The target was a 2'-5' RNA ligase family protein from Rhizopus.

Target sequence: MLIDLIVYLEPPSEIKQQVDHFLDTTADSIDFTTANKYRCHVSMTGFFQTDHDQMDTVKEILDKVLQHDFKDNPKLDWNPLIVKDKLTSDPYHVLLPVSVSDGYRQCMQAFAKEARSKLDITVRPKRIDHISLAYWDEHEKKDCRELFEKIKEAADAYFNQVGCNGPWSIVLYQRSFRGDGLREPHIFKEISRWNVQQ

Starting nanobody, numbered sequentially along the chain: EVQLVESGGGVVQPGGSLRLSCAASGFPFSFSAMSWVRQAPGKGPEWVSSIEVFDPDTLYADSVKGRFTISRDNSKNTLYLQMNSLRPEDTALYYCARDHEDSNFWLFNVSSQGTLVTVSS

All structures and effects on binding described here were computed, and none was measured.

In the first step, once p.Phe31Leu was introduced into the binder, the predicted interaction stayed about the same. The phenylalanine had rested against target Tyr92, and the leucine kept that contact while also reaching target Lys141. An aromatic ring therefore seemed unnecessary here, and the starting design remained the baseline.

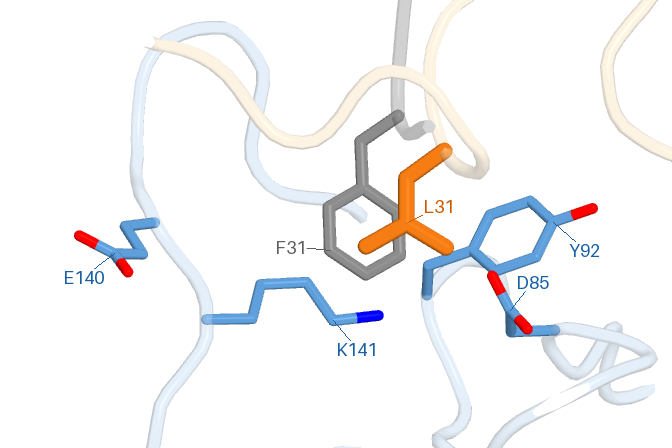
The p.Phe31Leu site, with the old side chain in gray, the new one in orange, and target Asp85, Tyr92, Glu140 and Lys141 in blue. Only one of the repeated predictions is pictured each time, with dashes for its possible hydrogen bonds; the text goes by what most predictions agree on, which may be fewer bonds.

The edit p.Asn104Thr, in the binder's CDR3 loop, strengthened predicted binding. Asparagine had only grazed target Phe47, whereas threonine settled against both Phe47 and Gln49, where a target loop runs into a strand. A compact, hydroxyl-bearing side chain probably fitted this surface better than the amide. This design became the baseline.

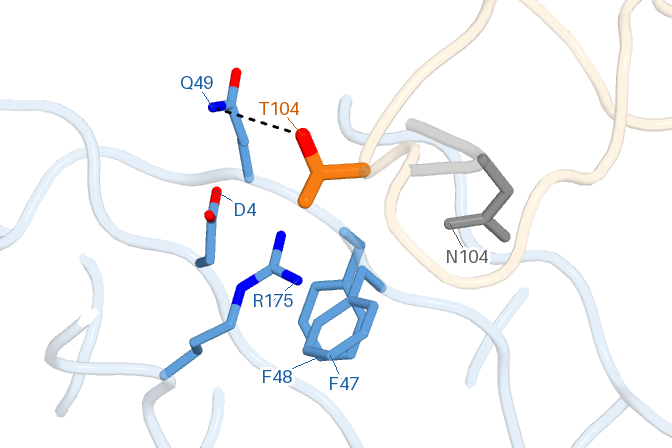
The p.Asn104Thr site near target Asp4, Phe47, Phe48 and Gln49, with the old binder laid onto the new pose.

With p.Phe105Trp at the next position, modelled binding appeared unaffected. The phenylalanine had merely brushed target Arg124. Tryptophan lay against target Gln49 and hydrogen-bonded to it, and binder Arg98 gained a salt bridge to target Glu138. These additions brought no clear benefit, and the edit was not kept.

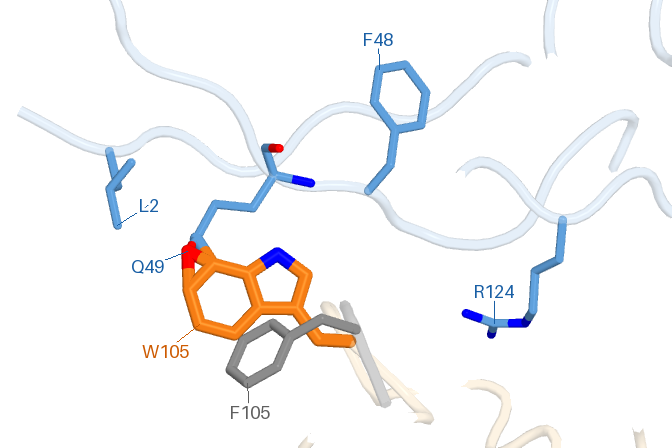
The p.Phe105Trp site with target Phe48, Gln49 and Arg124.

Predicted affinity for p.Asp99Tyr fell far below the baseline. This CDR3 aspartate had lain against target Arg124 and formed salt bridges with it and with target Lys126. With tyrosine, the binder could not be placed reliably, so there were no new contacts to interpret. Most likely this basic loop needed a small acidic partner and could not accommodate a bulky neutral ring. The aspartate stayed.

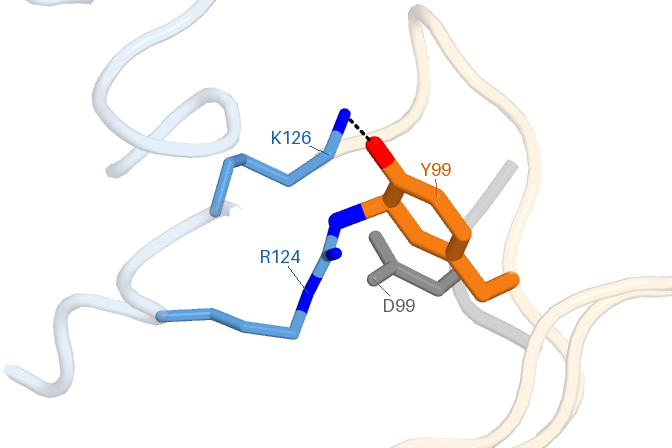
The p.Asp99Tyr site with target Arg124 and Lys126.

Introduced into the same binder loop, p.Asp102Asn was a neutral change for predicted binding. Asparagine preserved the hydrogen bonds to target Tyr38 and His186 and a backbone hydrogen bond with target Arg175. It gave up the salt bridge to that arginine, but also removed a negative charge from beside target Asp137 and Glu138, so the two effects may have cancelled. The baseline was unchanged.

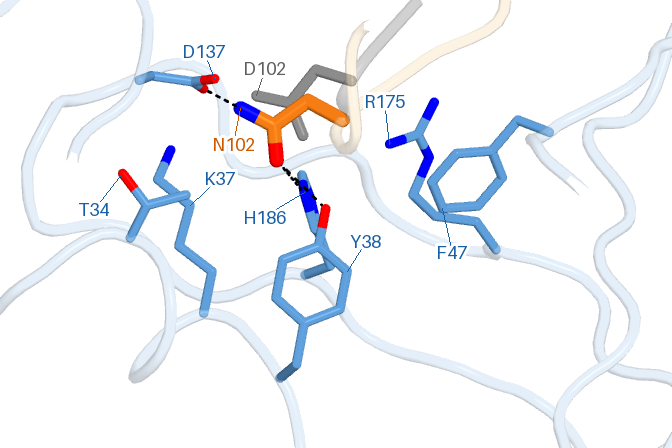
The p.Asp102Asn site with target Tyr38, Asp137, Arg175 and His186.

For p.Asp102Leu, the model expected binding to fall sharply, and no trustworthy complex emerged. A leucine side chain cannot make the hydrogen bonds to target Tyr38 and His186 that aspartate and asparagine had shared. Taken with the previous step, this suggested that polarity mattered more here than charge. The edit was discarded.

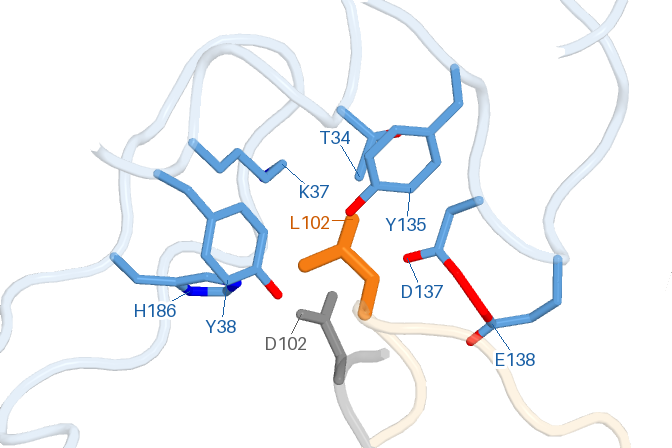
The p.Asp102Leu site with target Lys37, Tyr38, Asp137 and His186.

Once p.Phe105Glu was made, the computed interaction persisted essentially unaltered. A glancing contact with target Arg124 gave way to an equally faint one with target Arg178, while binder Trp106 came to lie against target Arg124. Having accepted both a larger ring and an acid, binder position 105 seemed to depend little on its side chain. Phenylalanine was retained.

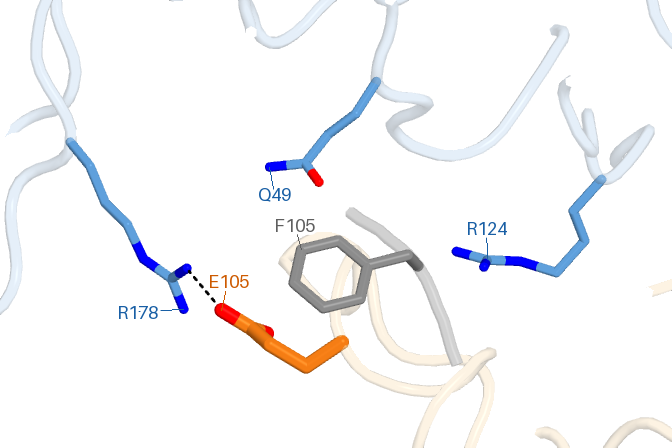
The p.Phe105Glu site with target Gln49, Arg124 and Arg178.

In the binder's CDR2 loop, p.Pro56Gly greatly strengthened predicted binding. Neither residue held a steady contact with the target, but other contacts rearranged. Binder Phe54 moved from target Val83 to Asp85, binder Phe31 moved from target Tyr92 to His139, and binder Asp55 came near the like charge of target Asp85. These shifts did not by themselves explain so large a gain. Exchanging rigid proline for flexible glycine may have let the loop sit more comfortably. The edit joined the baseline.

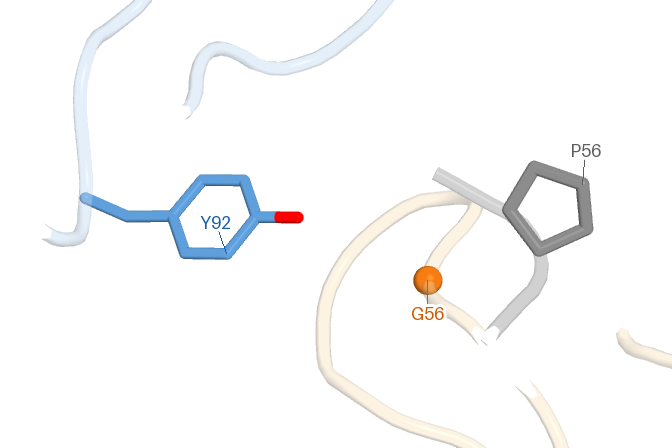
The p.Pro56Gly site and target Tyr92, with the old binder laid onto the new pose.

In the presence of p.Val53Pro, modelled binding appeared diminished. The valine, also in CDR2, had leaned on target Tyr92, whereas proline made no lasting contact. The backbone hydrogen bond between binder Thr58 and target Arg127 was lost too, although some contacts formed elsewhere. Proline probably both removed useful packing and constrained the loop, and it was not adopted.

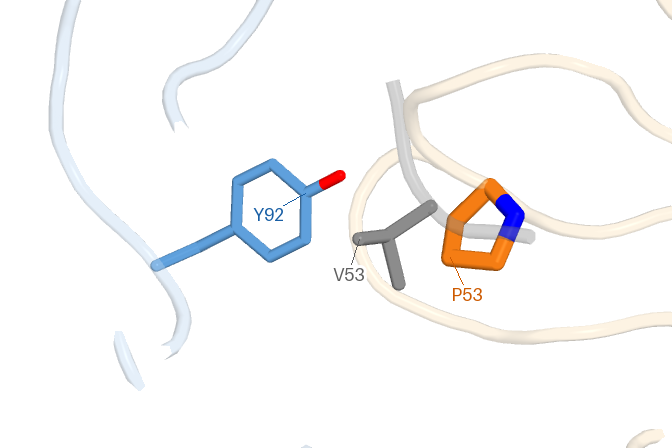
The p.Val53Pro site with target Tyr92.

With p.Asp55Tyr, predicted affinity was lower than the baseline's. The edit removed the binder's negative charge near target Asp85 and placed a ring against target Leu81. However, neighbouring binder Phe54 came away from target Asp85 and Tyr92, and binder Phe31 took up those contacts. Displacing that CDR2 phenylalanine may have cost more than relieving the repulsion gained. The aspartate was kept.

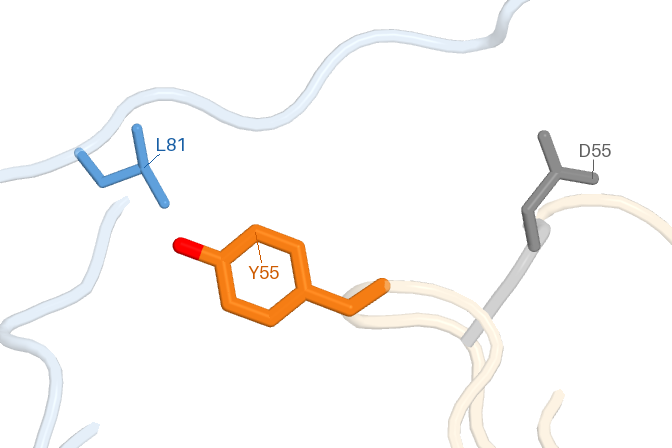
The p.Asp55Tyr site and target Leu81, with the old binder laid onto the new pose.

Introduced into CDR3, p.Ser103Asn made little difference to expected binding. Serine had skimmed target Phe47, Arg124 and Arg178, and asparagine formed a hydrogen bond to the last of these. Elsewhere, binder Phe31 lost its contact with target His139 and binder Trp106 left target Arg124, perhaps offsetting the new bond. The baseline stood.

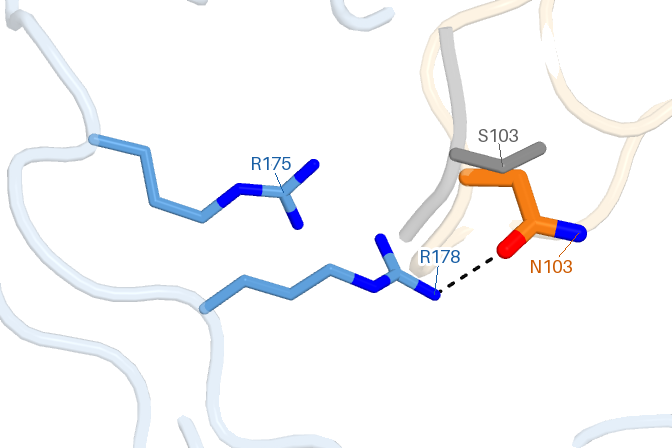
The p.Ser103Asn site with target Arg175 and Arg178.

For p.Asp102His, the model expected binding to fall. In this baseline the aspartate had a salt bridge to target Lys37 and backbone hydrogen bonds with target Asp137 and Arg175. Histidine lost the salt bridge, but pressed against target Tyr38, Asp137 and His186 and hydrogen-bonded to the latter two. Binder Glu101 meanwhile exchanged its backbone bond with target Asp137 for a hydrogen bond to target Ser43. Since uncharged asparagine had been tolerated earlier, the ring's bulk was a plausible cause. The edit was dropped.

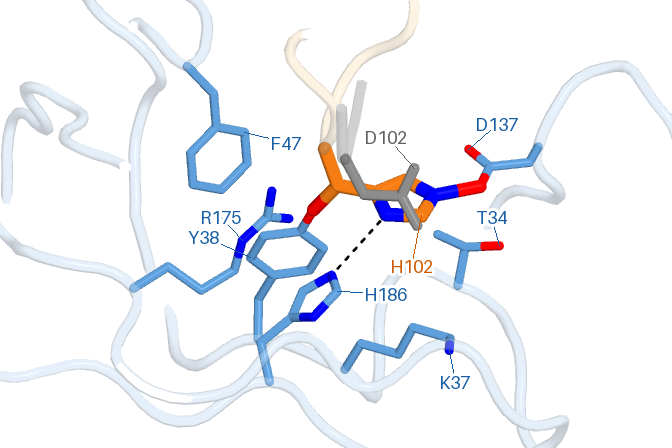
The p.Asp102His site with target Lys37, Tyr38, Asp137, Arg175 and His186.

Once p.Val53Asp was introduced, the predicted interaction weakened. Aspartate still touched target Tyr92 and even added a backbone hydrogen bond with it, but binder Phe54 lost its contact with target Asp85. A carboxylate is costly to strip of water, which may have made it a poorer neighbour for the aromatic ring than valine. The baseline kept its valine.

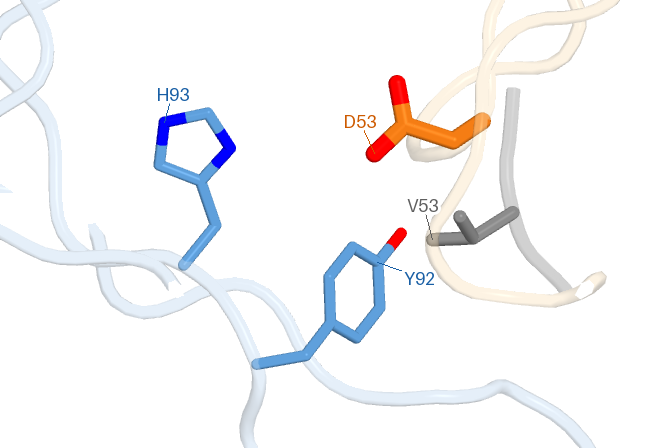
The p.Val53Asp site with target Tyr92 and His93.

The edit p.Thr104Ser left computed binding about where it was. Threonine had nestled against target Asp4, Phe47 and Gln49, while serine kept only Phe47 and added a hydrogen bond to its backbone. Either small hydroxyl residue apparently served, with the new bond perhaps compensating for the missing methyl group. Threonine was carried forward.

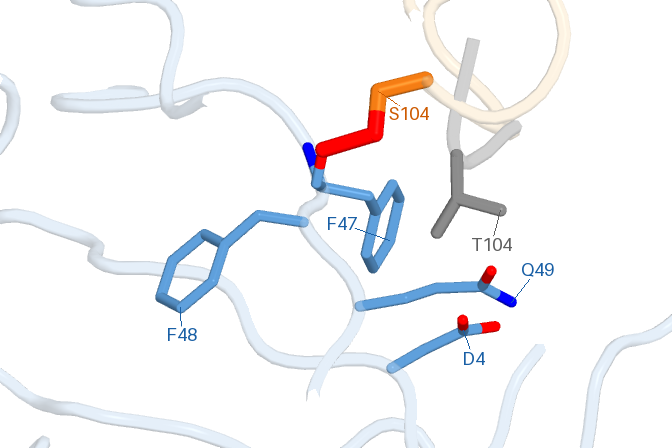
The p.Thr104Ser site with target Asp4, Phe47, Phe48 and Gln49.

With p.His100Leu present in CDR3, modelled binding appeared enhanced. Histidine had hydrogen-bonded to target Glu138, and leucine lay against that residue instead. Binder Ser50 and Glu52 gained a hydrogen bond and a salt bridge, respectively, with target Arg124, and binder Thr104 gained a hydrogen bond to target Asp4. A few packing contacts disappeared, but the benefit may have come from these polar links as much as from the leucine itself. This design became the baseline.

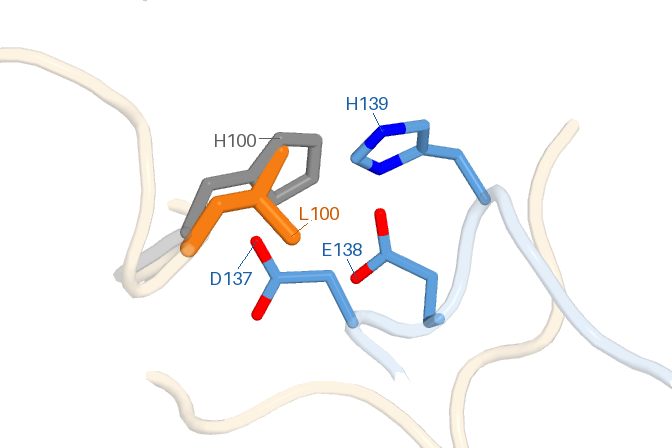
The p.His100Leu site with target Asp137, Glu138 and His139.

When p.Val53Pro was tried on this new baseline, predicted affinity was diminished. Proline scarcely reached target Tyr92, where valine had made steady contact. Binder Ser50 and Glu52 lost their links to target Arg124, and binder Thr58 again lost its backbone bond with target Arg127. The same result in two backgrounds supported the idea that proline here disturbed the surrounding stretch of CDR2. It was set aside.

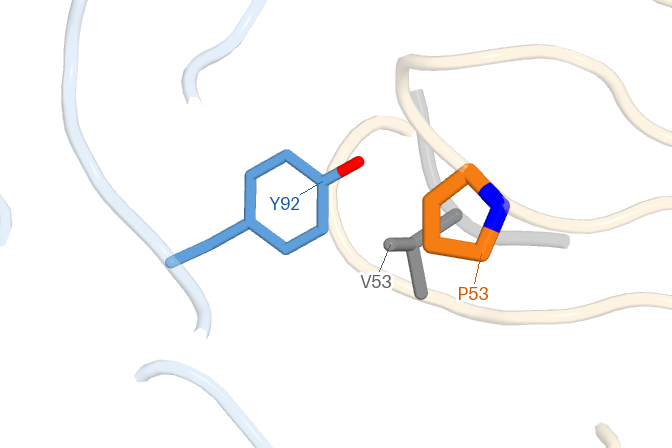
The p.Val53Pro site beside target Tyr92.

Introduced into CDR1, p.Phe31Glu was a large setback for predicted binding. By now the phenylalanine rested on target Glu138, whereas glutamate only brushed target Glu140. The links from binder Ser50 and Glu52 to target Arg124 disappeared, as did the salt bridge from binder Asp102 to target Lys37. The acidic target loop probably repelled the new charge, a problem that the earlier leucine would not have posed. The edit was rejected.

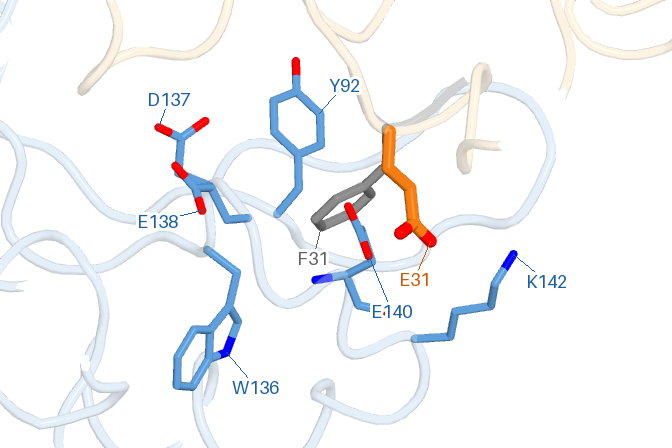
The p.Phe31Glu site with target Tyr92, Asp137, Glu138 and Glu140.

The best design was therefore p.Pro56Gly + p.His100Leu + p.Asn104Thr. It was predicted to bind far better than the starting nanobody, and its interface was modelled with confidence.

Final sequence: EVQLVESGGGVVQPGGSLRLSCAASGFPFSFSAMSWVRQAPGKGPEWVSSIEVFDGDTLYADSVKGRFTISRDNSKNTLYLQMNSLRPEDTALYYCARDLEDSTFWLFNVSSQGTLVTVSS

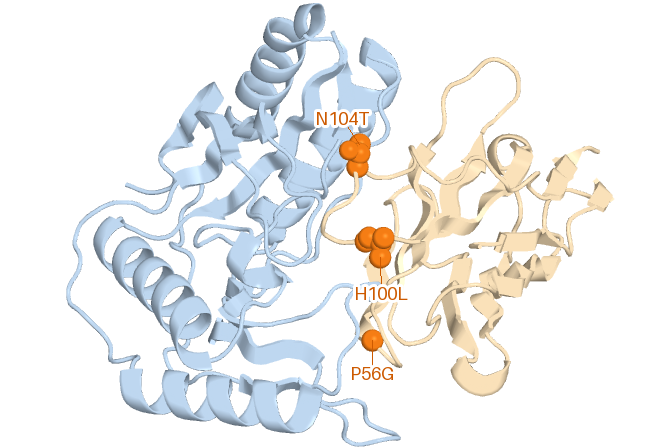
The final complex, with the target in pale blue, the binder in pale orange, and the side chains that differ from the start as orange spheres.

Overall, the predictions favored a binder that met the target's basic loop, Arg124 to Arg127, with acidic side chains. Binder Glu52, Asp57, Asp99 and Glu101 supplied these, although only Asp99 was tested. In CDR3 they also favored a compact hydrogen-bonding residue at 102, aspartate or asparagine, facing target Tyr38 and His186. Threonine or serine suited binder position 104 against target Phe47, and leucine suited binder position 100 beside target Glu138. In CDR2 the preference was for Val53 and Phe54 against target Tyr92, with glycine at binder position 56, and in CDR1 for a hydrophobic residue at 31. Binder positions 103 and 105 tolerated the changes tried.

The predictions disfavored an acid at binder position 31, proline or aspartate at 53, tyrosine at 55 or 99, and leucine or histidine at 102. They gave no consistent reward for simply adding a hydrogen bond or removing a nearby like charge, so such edits were best judged by what happened to the surrounding contacts.